Fitting an antibody to an ASCH domain protein

How do you grip a surface that is partly greasy and partly charged? Our target, an ASCH domain-containing protein from the Patescibacteria group, poses that problem across its strands and loops. Burying nonpolar atoms pays, but each polar group buried with them needs a partner to replace its water. Every structure and binding outcome here comes from a model, and none is a measurement.

Here is the target: MGEIITYKSSPISKYCQMKFGDGDRILISVARSGIKIVKLKWAGLVPSETIFQISTADLFSDNYKFARGRLTERSFALDMLDVFKEIFLKLDSLNEVKEELNLIFVK

And here is our starting antibody Fv: VH: EVQLVESGGGVVQPGRSLRLSCAASGFTFSNNGMHWVRQAPGRGLEWVAVISYDGSYKHYVDSVKGRFTISRDNSKNTLYLQMNSLRAEDTAVYFCASIQFPDLLAVLYWGQGTLVTVSS VL: DIQMTQSPSSLSASVGDRVTITCRASQSISDYLNWYQQKPGKAPNLLIFAASNLESGVPSRFSGSGSGTEFTLTISSLQPEDFAAYYCLQLYSPQRTFGQGTRLEIK

Modelled complex:
């Protein structure tokens, strides 16, 4: 299972660092421009690989049907971080995170 | 409430040693990378050293390599800086800090600092 | 090591002025750059993280922009409490490097 290392929320941004059983860490971030997920290395000290990135406008499109209710583009992105957090807490590895992101988002 | 409290500063002669400590409370110390940052009187901030959350990775600014050692004891929520072979240019206020990587992780916590003066 | 060149080193301005401070990195650091404010006798406070994201509680007159090697901090309308020292910090490598600092003084 994933483990939350750091979680911070504000009206305009959120981020969550998670660690998995294989030692891999990710940082999920949301700001006005969208969602970004980055692999971390050196025990969480530095970024390495951008695993996923989507603009707020693209996330709001009909191709991504996670939203419940009627949210602004910004509110939707902030809520989506919490959705990703809850999904990834059930996963055991970074590879499973990548597989899950592929299932969620249509090519 | 989060607190970082530095101690161990003082006046010493060149060539001597000091050990700085930073006591942490109010957050999960063992989940966070920790840093030492210093500021010479009237000068800017200079990063000195980093240690990863589990101590598996350490790195130093070139000017202190071989002389300073960063360490941590997660069971005591304490960060350390062992400073050997001190020089006049090491005179500064030393801060411990949680300077987290991120797109988004803010450095949220700084101590008040402890003064180290190296003079003959 | 990644070197950060901050300019100007000092700046005189009046309340209400627009101010721009620049940091240049010796290599690309993507958007892994923070801006800090430090008042005399105090520890630094975070203003901007990840180049452009406003920290919680920071007034909206502060903004950051840039990626790669060039970054700017802008204060759109100076207030009396903004006269302080400002620093950029790169977080791309484990070795964190500050810019030299900018003293912002009242004219």
């Amino acid at each position: 299972m994933g483990e939350i290392i750091t979680y911070k929320s504000s009206p305009i941004s959120k981020y969550c660092q998670m660690k998995f059983g294989d030692g891999d860490r990710i940082l999920i971030s949301v700001a006005r421009s969208g969602i970004k997920i980055v692999k971390l290395k050196w025990a969480g000290l530095v970024p390495s690989e951008t695993i996923f990135q989507i603009s707020t406008a693209d996330l709001f499109s009909d191709n991504y049907k996670f939203a419940r209710g009627r949210l602004t583009e910004r509110s939707f992105a902030l809520d989506m971080l919490d959705v990703f957090k809850e999904i990834f807490l059930k996963l055991d590895s970074l590879n499973e995170v990548k597989e899950e992101l592929n299932l969620i988002f249509v090519k | 409430e989060v607190q970082l409290v530095e101690s161990g500063g003082g006046v010493v002669q060149p060539g001597r040693s000091l050990r700085l400590s930073c006591a942490a409370s109010g957050f999960t110390f063992s989940n966070n990378g920790m840093h030492w940052v210093r500021q010479a009187p009237g000068r800017g901030l200079e990063w000195v050293a980093v240690i990863s959350y589990d101590g598996s990775y350490k790195h130093y600014v070139d000017s202190v390599k071989g002389r300073f050692t960063i360490s941590r004891d997660n069971s005591k929520n304490t960060l350390y800086l062992q400073m050997n072979s001190l020089r006049a240019e090491d005179t500064a206020v030393y801060f411990c800090a949680s300077i987290q990587f991120p797109d988004l992780l803010a450095v949220l916590y700084w101590g008040q600092g402890t003064l180290v003066t190296v003079s003959s | 090591d990644i070197q950060m060149t901050q300019s100007p080193s000092s700046l005189s301005a009046s309340v209400g002025d627009r101010v721009t401070i620049t940091c240049r990195a010796s290599q690309s650091i993507s958007d892994y750059l923070n801006w800090y404010q430090q008042k005399p006798g105090k520890a630094p406070n975070l203003l901007i993280f990840a180049a452009s994201n406003l920290e919680s509680g920071v007034p909206s007159r502060f903004s950051g922009s840039g990626s790669g090697t060039e970054f700017t901090l802008t204060i759109s309308s100076l207030q009396p409490e903004d006269f302080a020292a400002y620093y950029c910090l790169q977080l791309y490598s484990p070795q964190r490097t500050f810019g030299q600092g900018t003293r912002l003084e009242i004219k």

Numbering runs sequentially along each chain, not by an antibody convention. We compare each variant with the best design so far, the reference. At first that is the starting Fv, which the model cannot place reliably on the target.

1. We begin with light L91N, in CDR-L3, where the leucine has no known contacts. Computed against the reference, it is negative for binding. This variant has no reliable placement either, so contacts cannot tell us why.

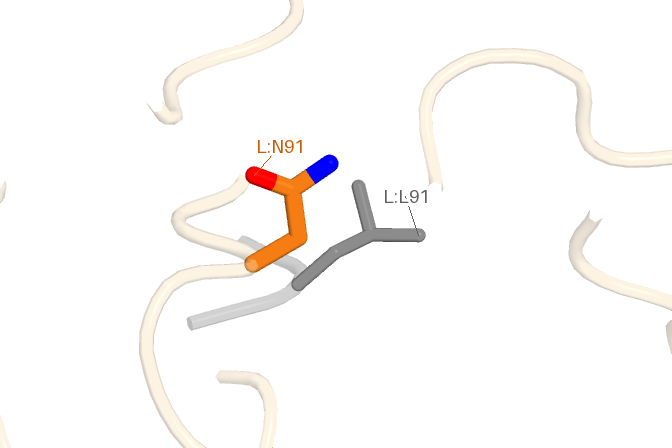
Light L91N has no target residue close enough to draw; close-ups show old side chains in gray, new ones in orange and target residues in blue. Each close-up shows one of several predicted models, with close polar atoms joined by dashes; the discussion ignores those that don't recur across predictions.

2. Heavy P102E replaces a CDR-H3 proline, also without known partners. Given this mutation, the model would expect diminished binding. We have traded rigidity for charge, but with the complex still uncertain, we cannot say which matters.

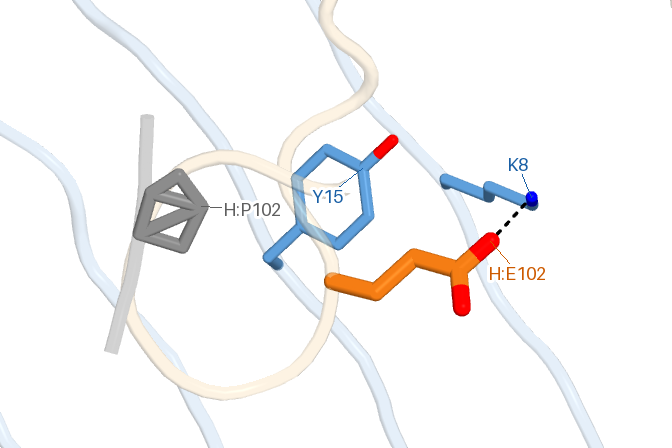
Heavy P102E is shown with target K8 and Y15.

3. Heavy D54G with light D31E removes an acid from CDR-H2 and lengthens one in CDR-L1, neither with an assigned contact. The predicted effect is that binding gets weaker. No trustworthy pose emerges to explain it.

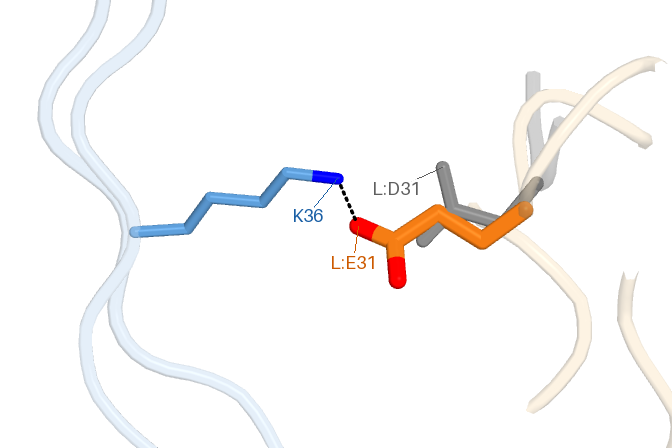
Light D31E is shown with target K36.

4. Heavy F101Y/D103R with light E55Q again changes residues whose partners are unknown. Versus the reference, the computed outcome is negative for binding. The Fv becomes more positively charged but remains unplaced, and we cannot separate the three effects.

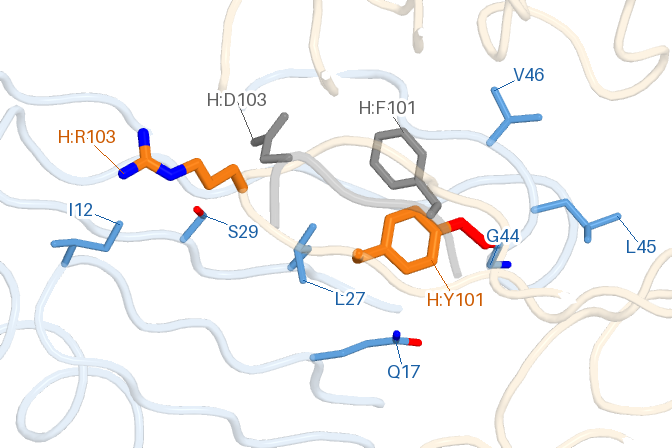
Heavy F101Y/D103R is shown with target I12, Q17, L27, S29, G44, L45 and V46.

5. Now we pair heavy F101Y with light P94L, at two CDR3 positions with no established contacts. The model expects improved binding, and a credible pose appears. Heavy Y101 rests against target Y15, while light L94 meets target W42, L45 and V46. Leucine plausibly suits that oily cluster, though this variant cannot divide the credit. Both mutations enter the reference.

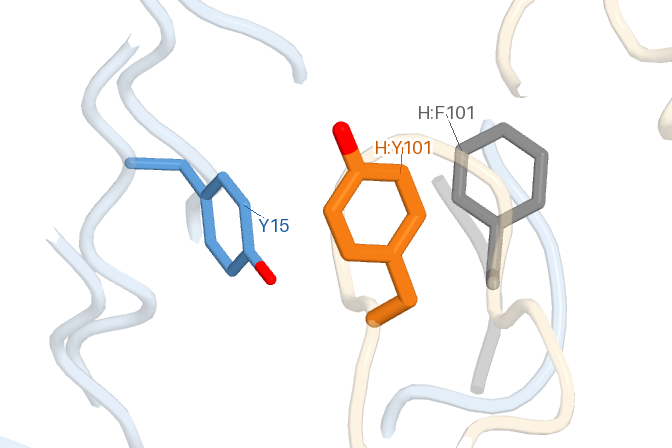
Heavy F101Y is shown with target Y15.

6. Next comes heavy N31I/V50W/I99Y. Heavy N31 touches target I5, heavy V50 lies against target L45, and heavy I99 grazes that same leucine. Predicted binding gets much weaker, and the pose becomes unreliable. Two large aromatics may crowd target L45, although the mutation at heavy 31 could contribute.

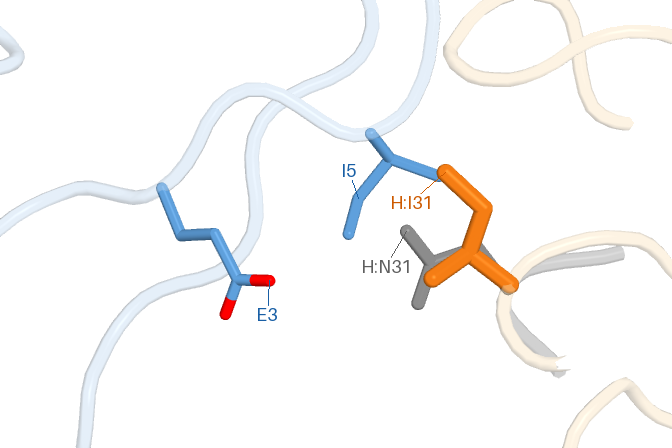
Heavy N31I is shown with target E3 and I5.

7. Consider heavy P102E with light L91N/Y92W. The proline contacts target Y15 and L27, and both light residues brush target V46 and P47. The computed outcome is positive for binding, so all three join the reference. Heavy E102 forms a salt bridge with target K8 and contacts target S13 and Y15. Light W92 leans on target P47, which light N91 only skims. The pose shifts: heavy N31 moves from target I5 to T6, heavy Y53 moves from target R25 to I5, and heavy Y101 adds target L27. Charge pairing and a broad ring against proline could both help. Notice that two of these mutations each lost ground alone in the starting Fv, so context seems to matter.

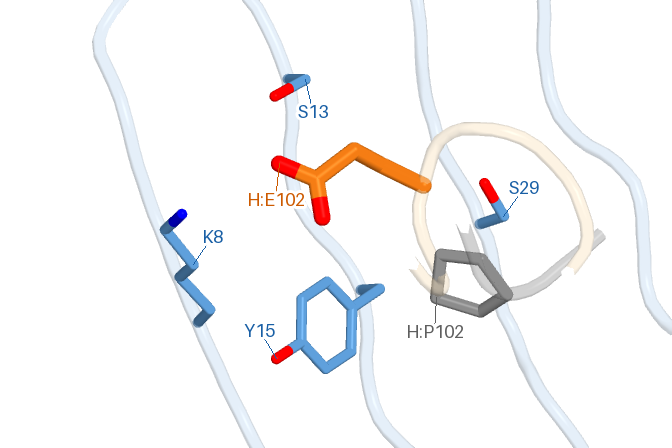
Heavy P102E is shown with target K8, S13, Y15 and S29.

8. Heavy Y53S with light W92Y/L94F alters the residues covering, respectively, target I5, target P47 and the target's W42, L45 and V46 cluster. The model would expect sharply diminished binding, with no dependable pose. Two rings are removed or reduced and a third is introduced, so either lost surface or poor fit could be responsible.

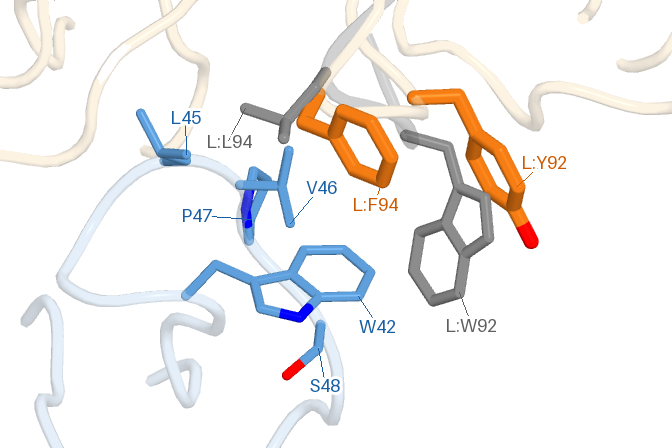
Light L94F/W92Y is shown with target W42, L45, V46, P47 and S48.

9. In light S93L/L94T, the serine just reaches target V46, and the leucine sits on target W42, L45 and V46. The predicted effect is far weaker binding, and the model loses the placement. Shorter, more polar threonine may cover that cluster poorly, though the added bulk next door is also suspect.

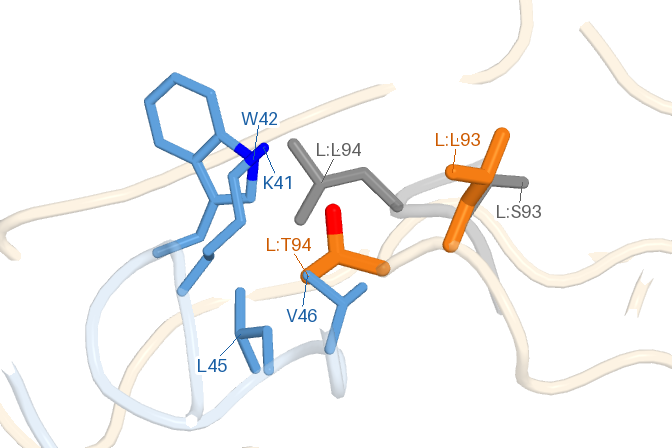
Light L94T/S93L is shown with target K41, W42, L45 and V46.

10. Heavy Y101F/E102P with light L94P restores three starting residues. At present, the tyrosine touches target Y15 and L27, the glutamate target K8, S13 and Y15, and the leucine the oily cluster. The computed result is strongly negative for binding, with no credible pose. Removing a hydroxyl, a charge and a leucine together leaves their individual worth unresolved.

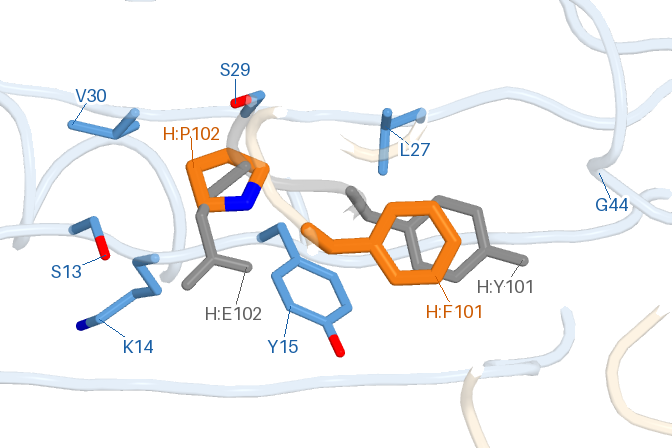
Heavy Y101F/E102P is shown with target S13, K14, Y15, L27, S29, V30 and G44.

11. Heavy I51Y with light N53Y/S93T changes residues that make only glancing contact with target L45, S33 and V46, respectively. Given these mutations, expected binding is greatly diminished, and the pose is no longer trustworthy. Such faint contacts explain little; the larger side chains may disturb the antibody's own loops.

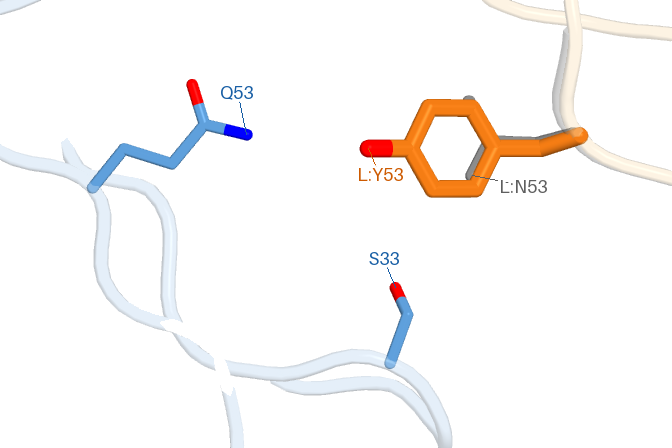
Light N53Y is shown with target S33 and Q53.

12. Heavy N31D turns a CDR-H1 amide resting on target T6 into an acid. Predicted binding gets neither appreciably stronger nor weaker. Aspartate keeps the contact, presumably because its shape is so similar. The reference stays.

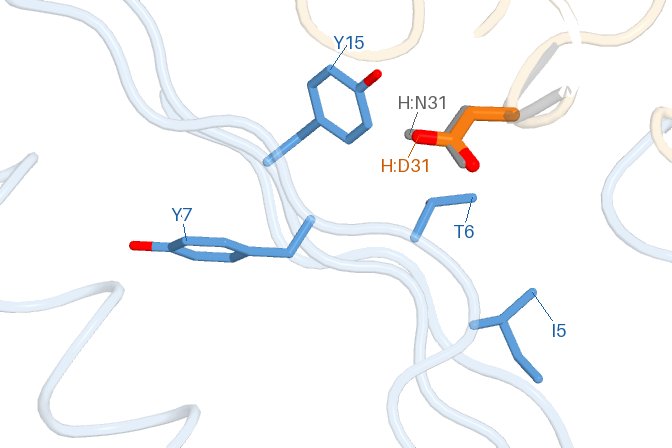
Heavy N31D is shown with target I5, T6, Y7 and Y15.

13. Heavy Y53R with light N91S replaces the ring on target I5 and the amide skimming target P47. Computed against the reference, this is heavily negative for binding, and the placement dissolves. Both variants lacking heavy Y53 fare badly, which suggests the ring matters, but each carries other mutations.

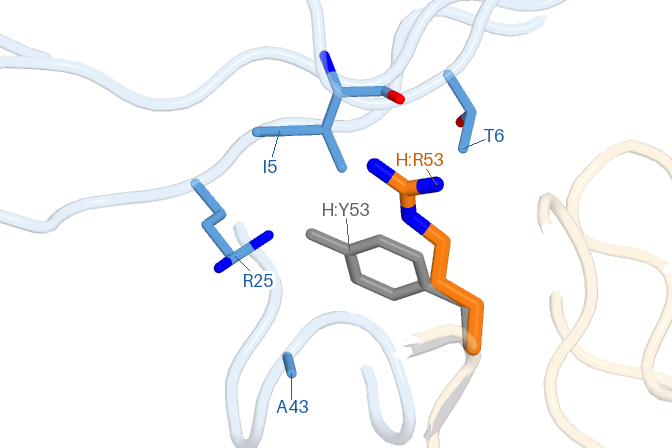
Heavy Y53R is shown with target I5, T6, R25 and A43.

14. Now take heavy L105G with light Y32D. The leucine covers target V46 and P47, and the tyrosine also meets target P47. The model would expect diminished binding. Glycine holds no lasting contact, aspartate scarcely reaches the proline, and light W92 loses it too. Heavy I99 settles onto target L45, and heavy Y101 gains packing and a backbone hydrogen bond at target G44. Those gains apparently cannot repay uncovering the nonpolar patch.

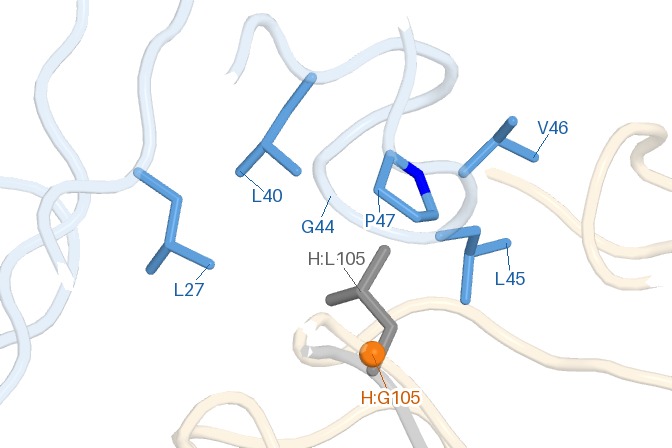
Heavy L105G is shown with target L27, L40, G44, L45, V46 and P47.

15. Heavy Y57M/L105M puts methionine in place of the tyrosine on target W42 and A43 and the leucine on target V46 and P47. Predicted binding gets much weaker, and no reliable pose remains. Methionine is hydrophobic too, so perhaps one or both sites need a flat or branched shape that its flexible chain lacks.

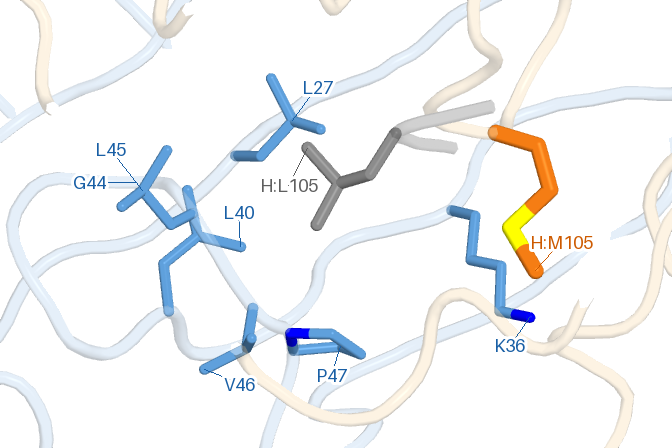
Heavy L105M is shown with target L27, K36, L40, G44, L45, V46 and P47.

16. Heavy I99Q changes a CDR-H3 isoleucine that only brushes target L45. The computed outcome is positive for binding, and this becomes the reference. Glutamine lies against target L45 and hydrogen-bonds to the backbone of target G44, while heavy E102 lets go of target S13. Here we can credit one mutation. Its slender chain probably supplies both the reach and the polar tip that isoleucine lacks.

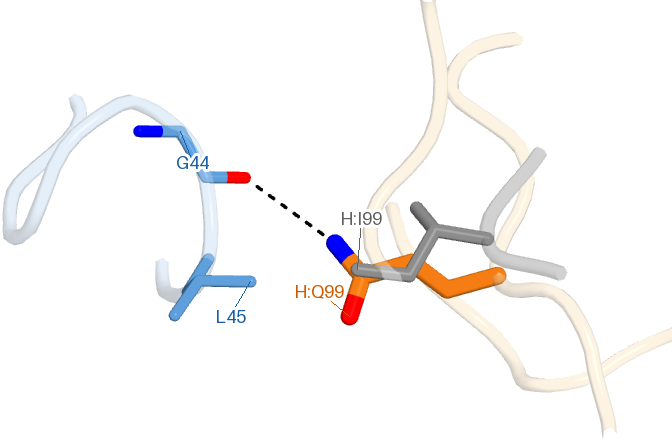
Heavy I99Q is shown with target G44 and L45.

17. We return to heavy N31D, now that the asparagine both touches target T6 and hydrogen-bonds to target Y15. The model expects essentially unaltered binding. Aspartate retains the first contact and loses the second, so that bond seems to contribute little. We keep the asparagine.

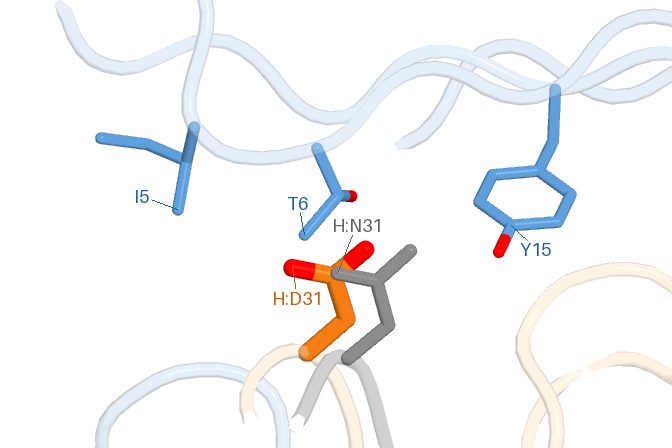
Heavy N31D is shown with target I5, T6 and Y15.

18. Light L94P restores proline where leucine currently meets target W42 and L45. The predicted effect is that binding gets far weaker. Proline touches target W42 and V46 but misses L45. Light N53 loses its hydrogen bond to target S33, and light W92 leaves target S48. New contacts fail to compensate: heavy Y53 with target R25, heavy H59 with target W42, and heavy Q99 with the target L45 backbone. This isolates light L94, whose reach and backbone freedom probably help seat the interface.

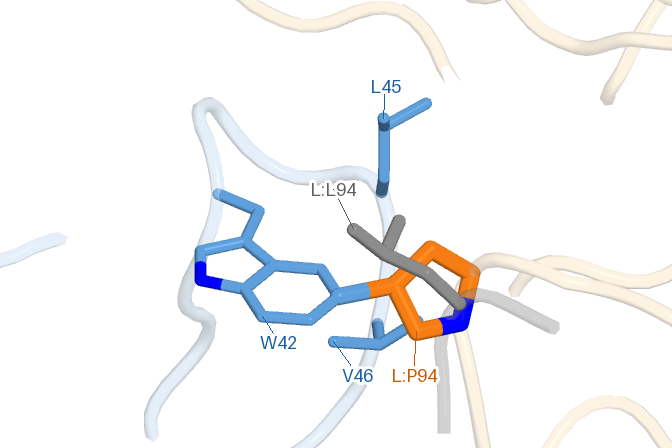
Light L94P is shown with target W42, L45 and V46.

The best design overall is variant 16, carrying heavy I99Q/F101Y/P102E and light L91N/Y92W/P94L. Its predicted binding is far better than the start's, though the model is only moderately confident of the interface.

Here is its sequence: VH: EVQLVESGGGVVQPGRSLRLSCAASGFTFSNNGMHWVRQAPGRGLEWVAVISYDGSYKHYVDSVKGRFTISRDNSKNTLYLQMNSLRAEDTAVYFCASQQYEDLLAVLYWGQGTLVTVSS VL: DIQMTQSPSSLSASVGDRVTITCRASQSISDYLNWYQQKPGKAPNLLIFAASNLESGVPSRFSGSGSGTEFTLTISSLQPEDFAAYYCLQNWSLQRTFGQGTRLEIK

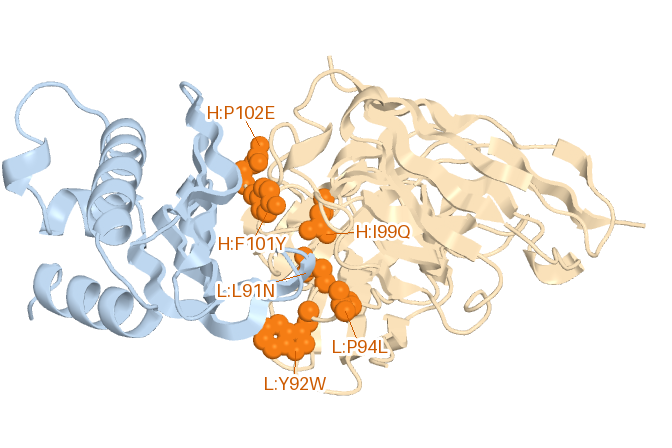
The final complex shows the target in pale blue, the binder in pale orange and side chains that differ from the start as orange spheres.

So what does this target want? The predictions favor close, well-shaped cover for its stretch from W42 to S48. The clearest evidence supports leucine at light 94, on target W42 and L45, and glutamine at heavy 99, bonding to the target G44 backbone. Around them, heavy V50 and S52 meet target L45, whose backbone hydrogen-bonds to light R96. Heavy L105 and light Y32 cover target P47, and light W92 rests on target S48.

With less direct support, the predictions favor tyrosines at heavy 53, 57 and 101, against target I5, W42 and Y15, respectively; the last also hydrogen-bonds to target Q17. Light D31 pairs with target K36, and light N53 bonds to target S33. Heavy E102 stays against target Y15, although its salt bridge to target K8 is absent from the final model. Heavy 31 accepts either asparagine or aspartate.

The predictions argue most clearly against proline at light 94. From combined mutations, they also caution against crowding target L45 with aromatics, stripping the cover from target P47, and exchanging fitted rings or branches for flexible chains.